# Fitting a minibinder to a YhcU family protein

A phenylalanine juts from a helix of our target, a YhcU family protein from Bacillaceae, and the starting 64-residue minibinder gathers hydrophobic side chains around its ring.

Target: MKIMYAVTPEQENYMHYLLHYFYTDIFPYYFDDEQIRQFEELGILSLDHEHVTYNGTMKEAFQIISALQSLITVIEHIGEHGEHEQYEWLFERNQNILARHGITFPFQARQFTRKRVLPCSMYVPATSQWVM

Starting binder: RKFNYDFKKELSDEEIEELLKLGKEGDKEAALLILHQLSNDKSTDEQIEKGFEVAFSARKDYKQ

Predicted starting complex, target first:
Amino acid sequence: MKIMYAVTPEQENYMHYLLHYFYTDIFPYYFDDEQIRQFEELGILSLDHEHVTYNGTMKEAFQIISALQSLITVIEHIGEHGEHEQYEWLFERNQNILARHGITFPFQARQFTRKRVLPCSMYVPATSQWVM
Amino acid sequence: RKFNYDFKKELSDEEIEELLKLGKEGDKEAALLILHQLSNDKSTDEQIEKGFEVAFSARKDYKQ
């Protein structure tokens, strides 16, 4: 069942954009296709609370968006500089915020220190490259 | 010191307003700090509305 938040459609769409951004623009540079498929099956970064109905507040939606965006920013910085130690506290804090809202993000900052030049293939047959 | 910001420092209301301004102008480090500061239980609805504007400004690729 989908959680409904008291935000504008643009703000709600932005939350979903950020959730998907990990799968389209982050994970492919650090994990292979099989690992990412398993993340999807395990419900990583999912808002799906099939047995519970929520009425989310604007503040709760903002906390989620803030945590997601902060994690993306931190991961991109770690990948550019290869240093994760000074951001481990912030990474964990945002991870805990997501957990409070039922959003699983079971990673460690050190997993993002070695960004590959080319992403894994989220393969589509022929010349199509989705991650392009 | 070598870091541009200290995420563990408690910020005054004046410092928060300055970071909101910088973040809205697209400074990603200011945006990161202000989003961290506003993601607590004490933020007002007005501050949260400004926080959303900062979030959108710092991630311009969303609107491409």
């Amino acid at each position: 069942m989908k959680i409904m938040y008291a935000v504008t459609p643009e703000q709600e769409n932005y939350m979903h954009y950020l959730l998907h951004y990990f799968y389209t623009d982050i994970f492919p540079y650090y994990f292979d296709d099989e690992q990412i498929r398993q993340f999807e099956e395990l419900g990583i970064l999912s808002l799906d609370h099939e047995h519970v109905t929520y009425n989310g507040t604007m503040k709760e939606a903002f906390q989620i968006i803030s945590a997601l965006q902060s994690l993306i920013t931190v991961i991109e910085h770690i990948g550019e500089h290869g240093e994760h130690e000074q951001y481990e506290w912030l990474f964990e804090r945002n991870q805990n915020i997501l957990a409070r809202h039922g959003i699983t993000f079971p990673f460690q900052a050190r997993q993002f220190t070695r960004k590959r030049v080319l992403p894994c293939s989220m393969y589509v047959p022929a010349t199509s490259q989705w991650v392009m | 010191r070598k870091f541009n910001y200290d995420f563990k420092k408690e910020l005054s209301d004046e410092e928060i307003e300055e970071l909101l301004k910088l973040g809205k102008e697209g400074d990603k480090e200011a945006a990161l700090l202000i989003l961290h500061q506003l993601s607590n239980d004490k933020s007002t609805d007005e501050q949260i509305e400004k926080g959303f504007e900062v979030a959108f400004s710092a991630r311009k690729d969303y609107k491409q």

That phenylalanine is the target's F62. Every structure and outcome here is computed by prediction, not measured. Each trial mutates the parent sequence, the best binder so far, and only improvements carry forward.

## Trial 1: F7->Y + A55->H

Is binding preserved in this variant?

Result: No, it's predicted to fall. The binder's H55 reaches target F62, I65 and S66, but loses alanine's backbone hydrogen bonds to target Y14 and Q69. Position 7 shifts from target L90 to W89. Histidine may crowd a spot suited to something small, though either mutation could be responsible.

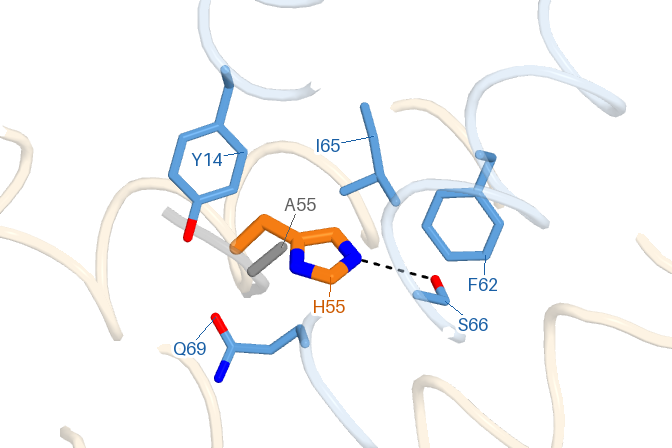
A55->H (old side chain gray, new orange) with target Y14, F62, I65, S66 and Q69 (blue). Each close-up shows one of several predicted models, with close polar atoms joined by dashes; the discussion ignores those that don't recur across predictions.

## Trial 2: Y62->W + K63->Y

Pick the word for this variant's binding: stronger or weaker?

Result: Neither; it's predicted to be about equal. Tryptophan extends onto target E10 and N13 but drops a hydrogen bond to target Y14's backbone, perhaps an even trade. The new tyrosine only grazes E10.

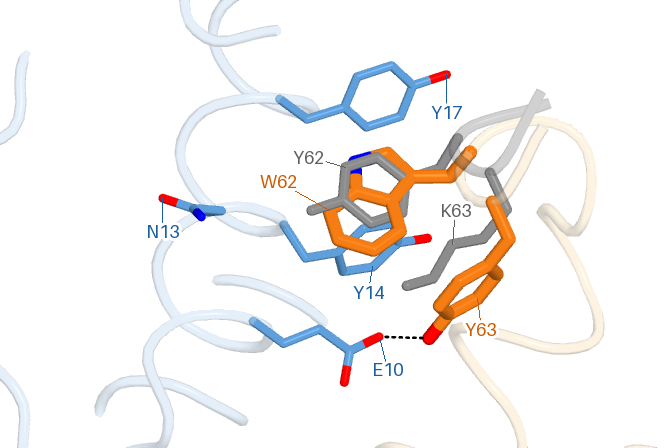
Y62->W + K63->Y with target E10, N13, Y14 and Y17.

## Trial 3: S39->L + N40->Y

How does this variant bind compared with the parent sequence?

Result: More weakly, as modelled. Leucine rests against target Q63 and I97, which serine only brushed, while tyrosine hardly meets the target. A greasy side chain may suit position 39's largely polar surroundings poorly.

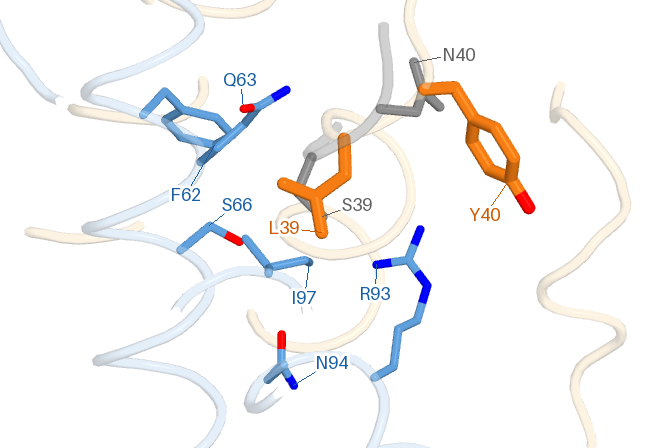
S39->L + N40->Y with target F62, Q63, S66, R93, N94 and I97.

## Trial 4: N40->S + I48->V

Does this pair strengthen the binder's hold?

Result: Yes, predicted binding improves, and both mutations carry forward. Valine keeps target M58 and F62 but releases K59, and position 40 stays peripheral. The binder's F52 gains target A61, and its D45 gains target Y5, so smaller side chains may let their helix settle closer.

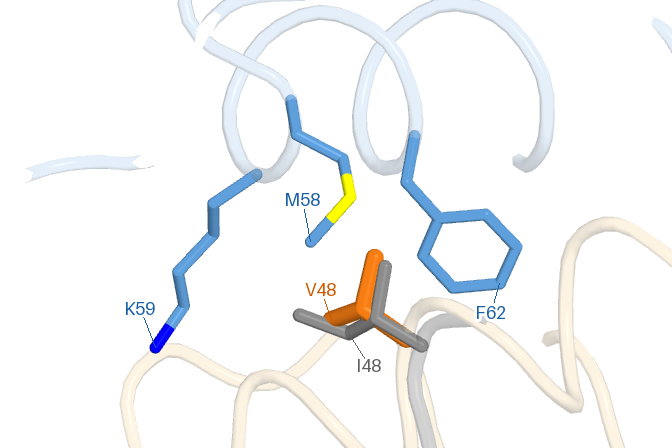
I48->V with target M58, K59 and F62.

## Trial 5: F3->V + Y62->A

Are these mutations worth making?

Result: Probably not; binding is predicted to fall. Alanine removes the ring that lay against target Y14 and Y17. That seems the likelier cause, since position 3 has no lasting target contact before or after.

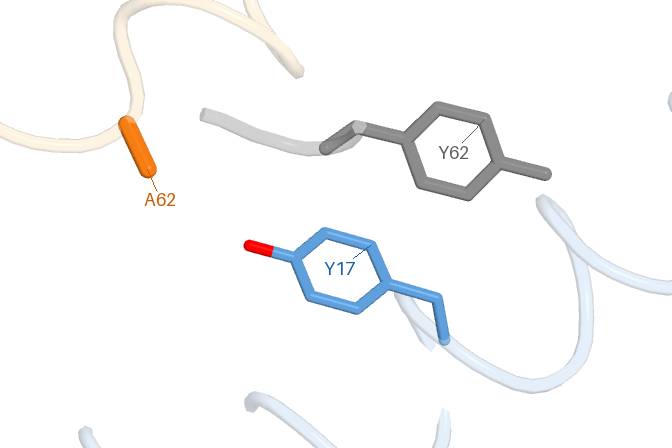
Y62->A near target Y17, with the old binder laid onto the new pose.

## Trial 6: F7->D + F52->H

Rate this pair: helps, hurts, or neutral?

Result: Hurts badly, by prediction. Histidine hydrogen-bonds to target Q11 but gives up phenylalanine's contacts with target M58, A61 and I65. Aspartate leaves target W89. Both mutations put polar groups at hydrophobic surfaces, a plausible cost.

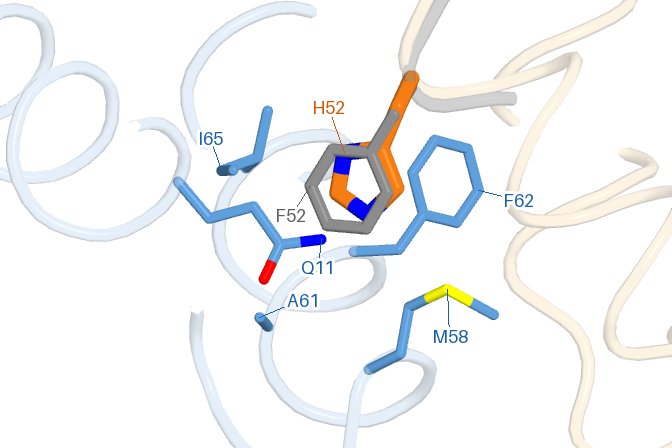
F52->H with target Q11, M58, A61, F62 and I65.

## Trial 7: G51->W + K63->R

Does binding survive these mutations?

Result: No, it's predicted to drop sharply. The variant's placement is too uncertain for contacts to explain why. Glycine lay just within reach of target F62, so tryptophan may simply lack room; the binder's K63 had no stable contact to lose.

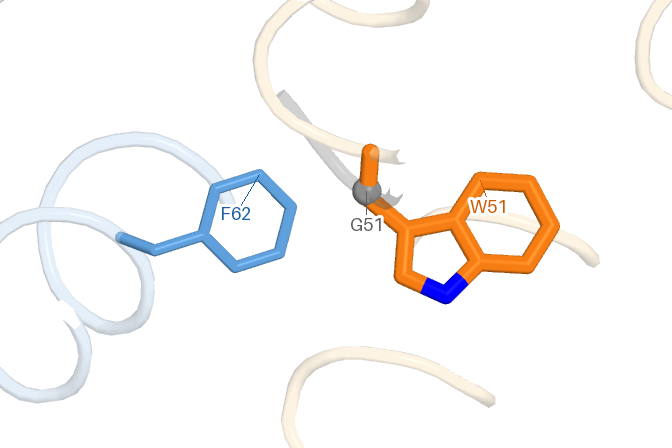
G51->W with target F62.

## Trial 8: L38->V + A58->G

Stronger or weaker with this pair?

Result: Much weaker in the prediction. Position 38 still meets target F62, and position 58 still skims target Q69. Contacts with target Y5 and A61 disappear elsewhere, which hardly explains so large a drop. Valine and glycine both favor helices less than the residues they replace, which may matter.

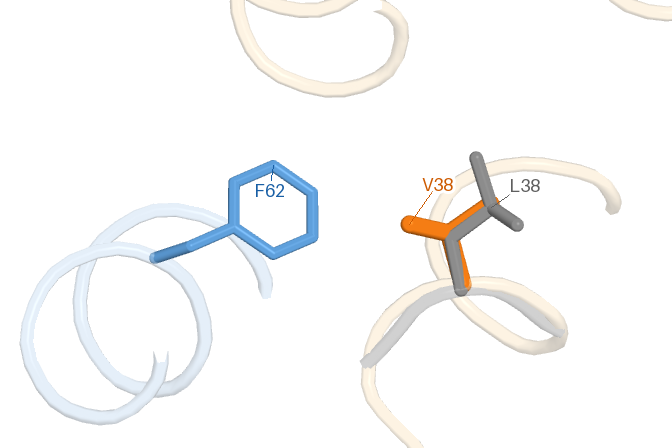
L38->V with target F62.

## Trial 9: F56->M + A58->N

How does binding compare with the parent sequence?

Result: It's predicted to be tighter, and both mutations are kept. Methionine covers target E10, Q11 and Y14 just as phenylalanine did, and asparagine only brushes Q69. The gains lie elsewhere: binder F52 reaches target V7, binder R59 leans on target Y21, and binder D61 hydrogen-bonds to target Y17. A flexible methionine may let these neighbors seat better.

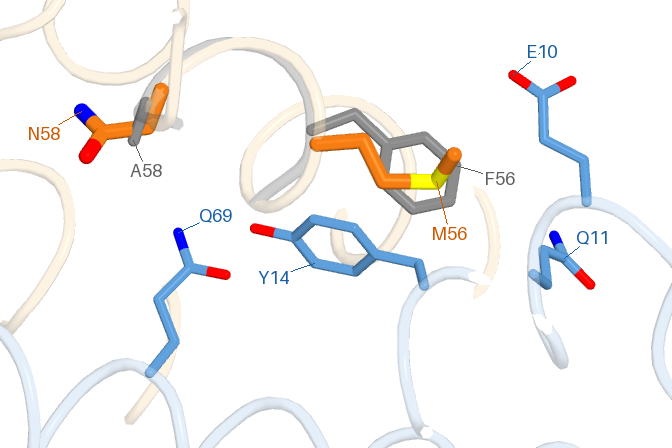
F56->M + A58->N with target E10, Q11, Y14 and Q69.

## Trial 10: S43->I + M56->Y

Do these mutations tighten the grip?

Result: No, computed binding gets far weaker. Position 43 keeps its backbone hydrogen bond to target K59. Tyrosine loses target Q11, and binder F52 loses target V7, suggesting that a rigid ring fits position 56 less well.

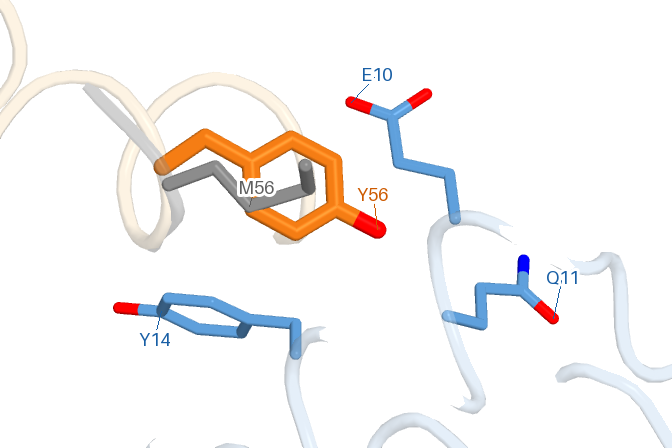
M56->Y with target E10, Q11 and Y14.

## Trial 11: F7->L + L35->I

Is this pair worth adopting?

Result: Probably not; weaker binding is expected. Leucine holds target W89 but not L90, where phenylalanine spanned both. Isoleucine stays against target F62 and Q69 but loses the backbone hydrogen bond to S66. Shape appears to matter even among hydrophobic residues.

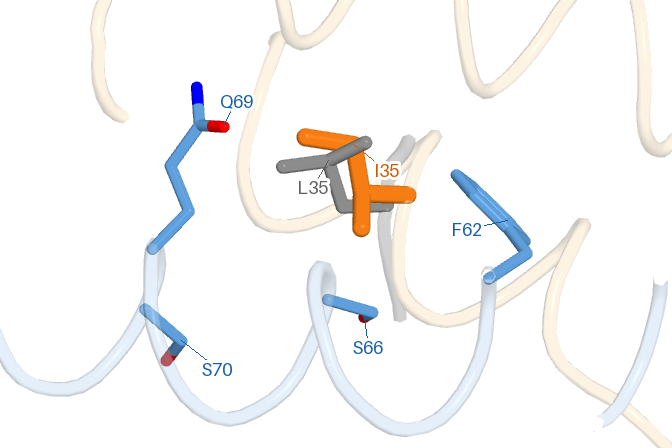
L35->I with target F62, S66, Q69 and S70.

## Trial 12: R1->L + S39->Y

Helpful, harmful, or neutral?

Result: Very harmful to predicted binding. Tyrosine reaches target I97 and hydrogen-bonds to R100, but abandons serine's contact with target F62, perhaps because it is too bulky. Position 1's backbone hydrogen bond moves from target Q86 to Y87.

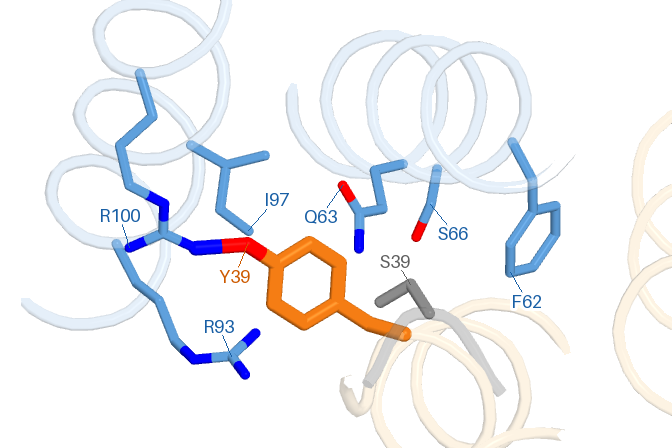
S39->Y with target F62, Q63, S66, R93, I97 and R100.

## Trial 13: H36->Q + V48->D

Is binding preserved here?

Result: No, modelled binding is reduced. Glutamine adds hydrogen bonds to target S70 and N94, while aspartate forms a salt bridge with target K59 and loses M58. The new polar bonds may not repay the cost of placing a charge against target F62.

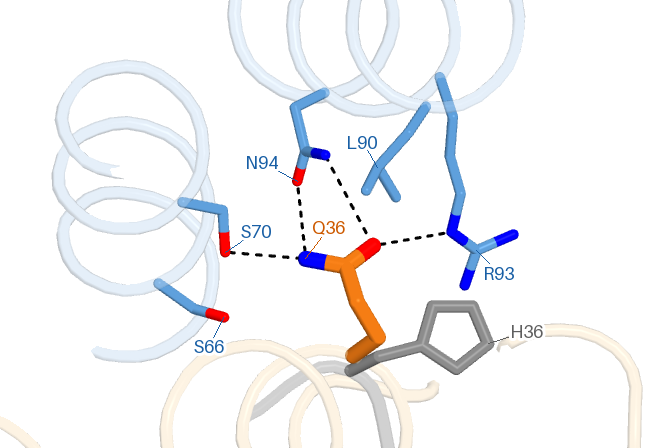
H36->Q with target S66, S70, L90, R93 and N94.

## Trial 14: S43->Y + F52->L

Which word fits this variant's binding: stronger or weaker?

Result: Weaker, by prediction. Position 43 again holds target K59 through its backbone. Leucine keeps target Q11, M58 and F62 but misses V7, A61 and I65, so it probably underfills the space the ring occupied.

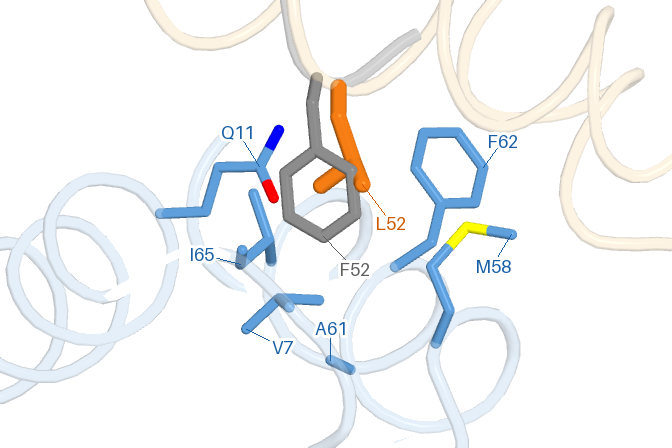
F52->L with target V7, Q11, M58, A61, F62 and I65.

## Trial 15: L33->R + S39->D

How does this variant bind relative to the parent sequence?

Result: More tightly, as computed, and it becomes the parent sequence. Aspartate retains serine's contacts and adds a hydrogen bond to target S66 and a salt bridge with target R93. A short acidic side chain seems well matched here. The new arginine makes no lasting target contact, though it could contribute indirectly.

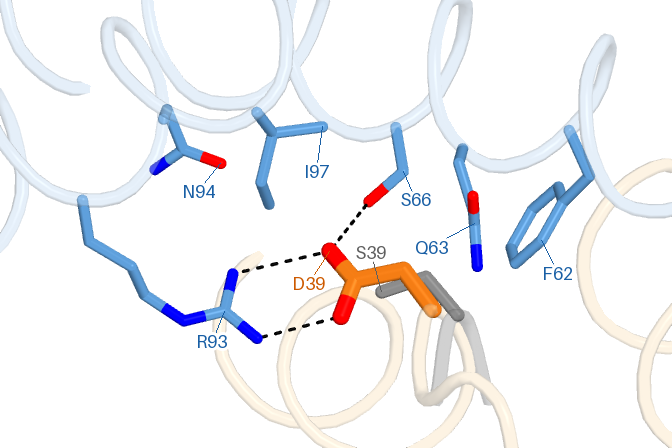
S39->D with target F62, Q63, S66, R93, N94 and I97.

## Trial 16: L32->F + M56->K

Does this pair strengthen binding?

Result: No, a large loss is predicted. Phenylalanine meets the same target residues as leucine, while lysine keeps target Y14 but loses E10 and Q11. The binder's R1 also slips from target H77, H81 and E83. Either added bulk or added charge could be the cause.

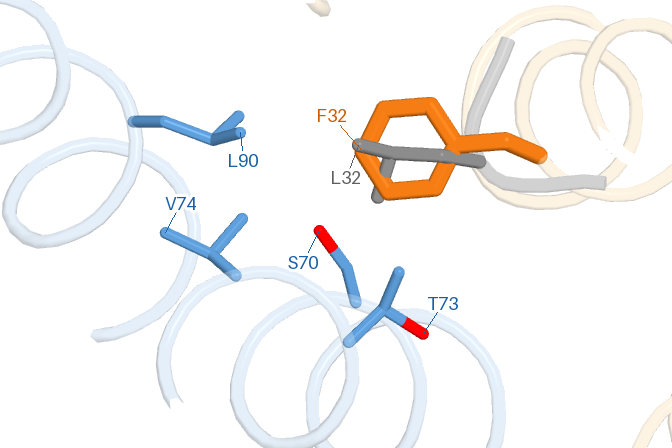
L32->F with target S70, T73, V74 and L90.

## Trial 17: F7->R + D45->W

Would these mutations pay off?

Result: Probably not; predicted binding falls steeply. Tryptophan spreads beyond target M58 onto Y5, T57 and K59, but arginine lets go of target W89 and L90, and the binder's R1 loses contacts too. The new packing apparently cannot make up for those losses.

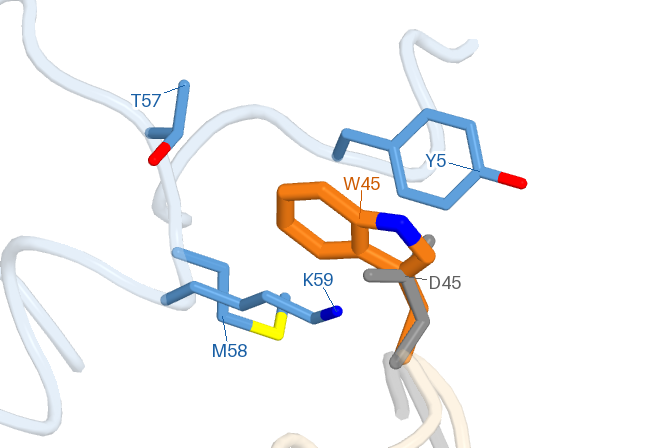
D45->W with target Y5, T57, M58 and K59.

## The final design

The best design comes from trial 15 and carries L33->R + S39->D + N40->S + I48->V + F56->M + A58->N. It is predicted to bind far better than the start, with a confidently modelled interface.

Final binder: RKFNYDFKKELSDEEIEELLKLGKEGDKEAALRILHQLDSDKSTDEQVEKGFEVAMSNRKDYKQ

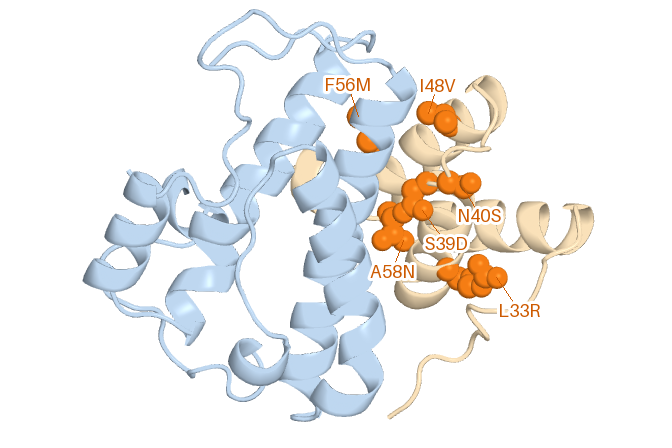
The final complex, target pale blue and binder pale orange, with side chains changed from the start as orange spheres.

## What this target wants

Mutations came in pairs, so single-position preferences are inferences. The predictions favor a hydrophobic core around target F62, built from binder L35, L38, V48 and a full phenylalanine ring at 52. Beside it, they favor aspartate at binder position 39, pairing with target S66 and R93.

Farther out, they favor binder F7 on target W89 and L90, a flexible methionine at binder position 56, and an aromatic ring at binder position 62 against target Y14 and Y17. The binder's L32, H36 and R59 also remain, meeting target V74, R93 and E76 respectively.

The predictions disfavor bulk at binder positions 39, 51 and 55, charge at 7, 48 and 56, and helix-weakening swaps at 38 and 58. Above all, they argue against buying new contacts at the expense of existing hydrophobic packing.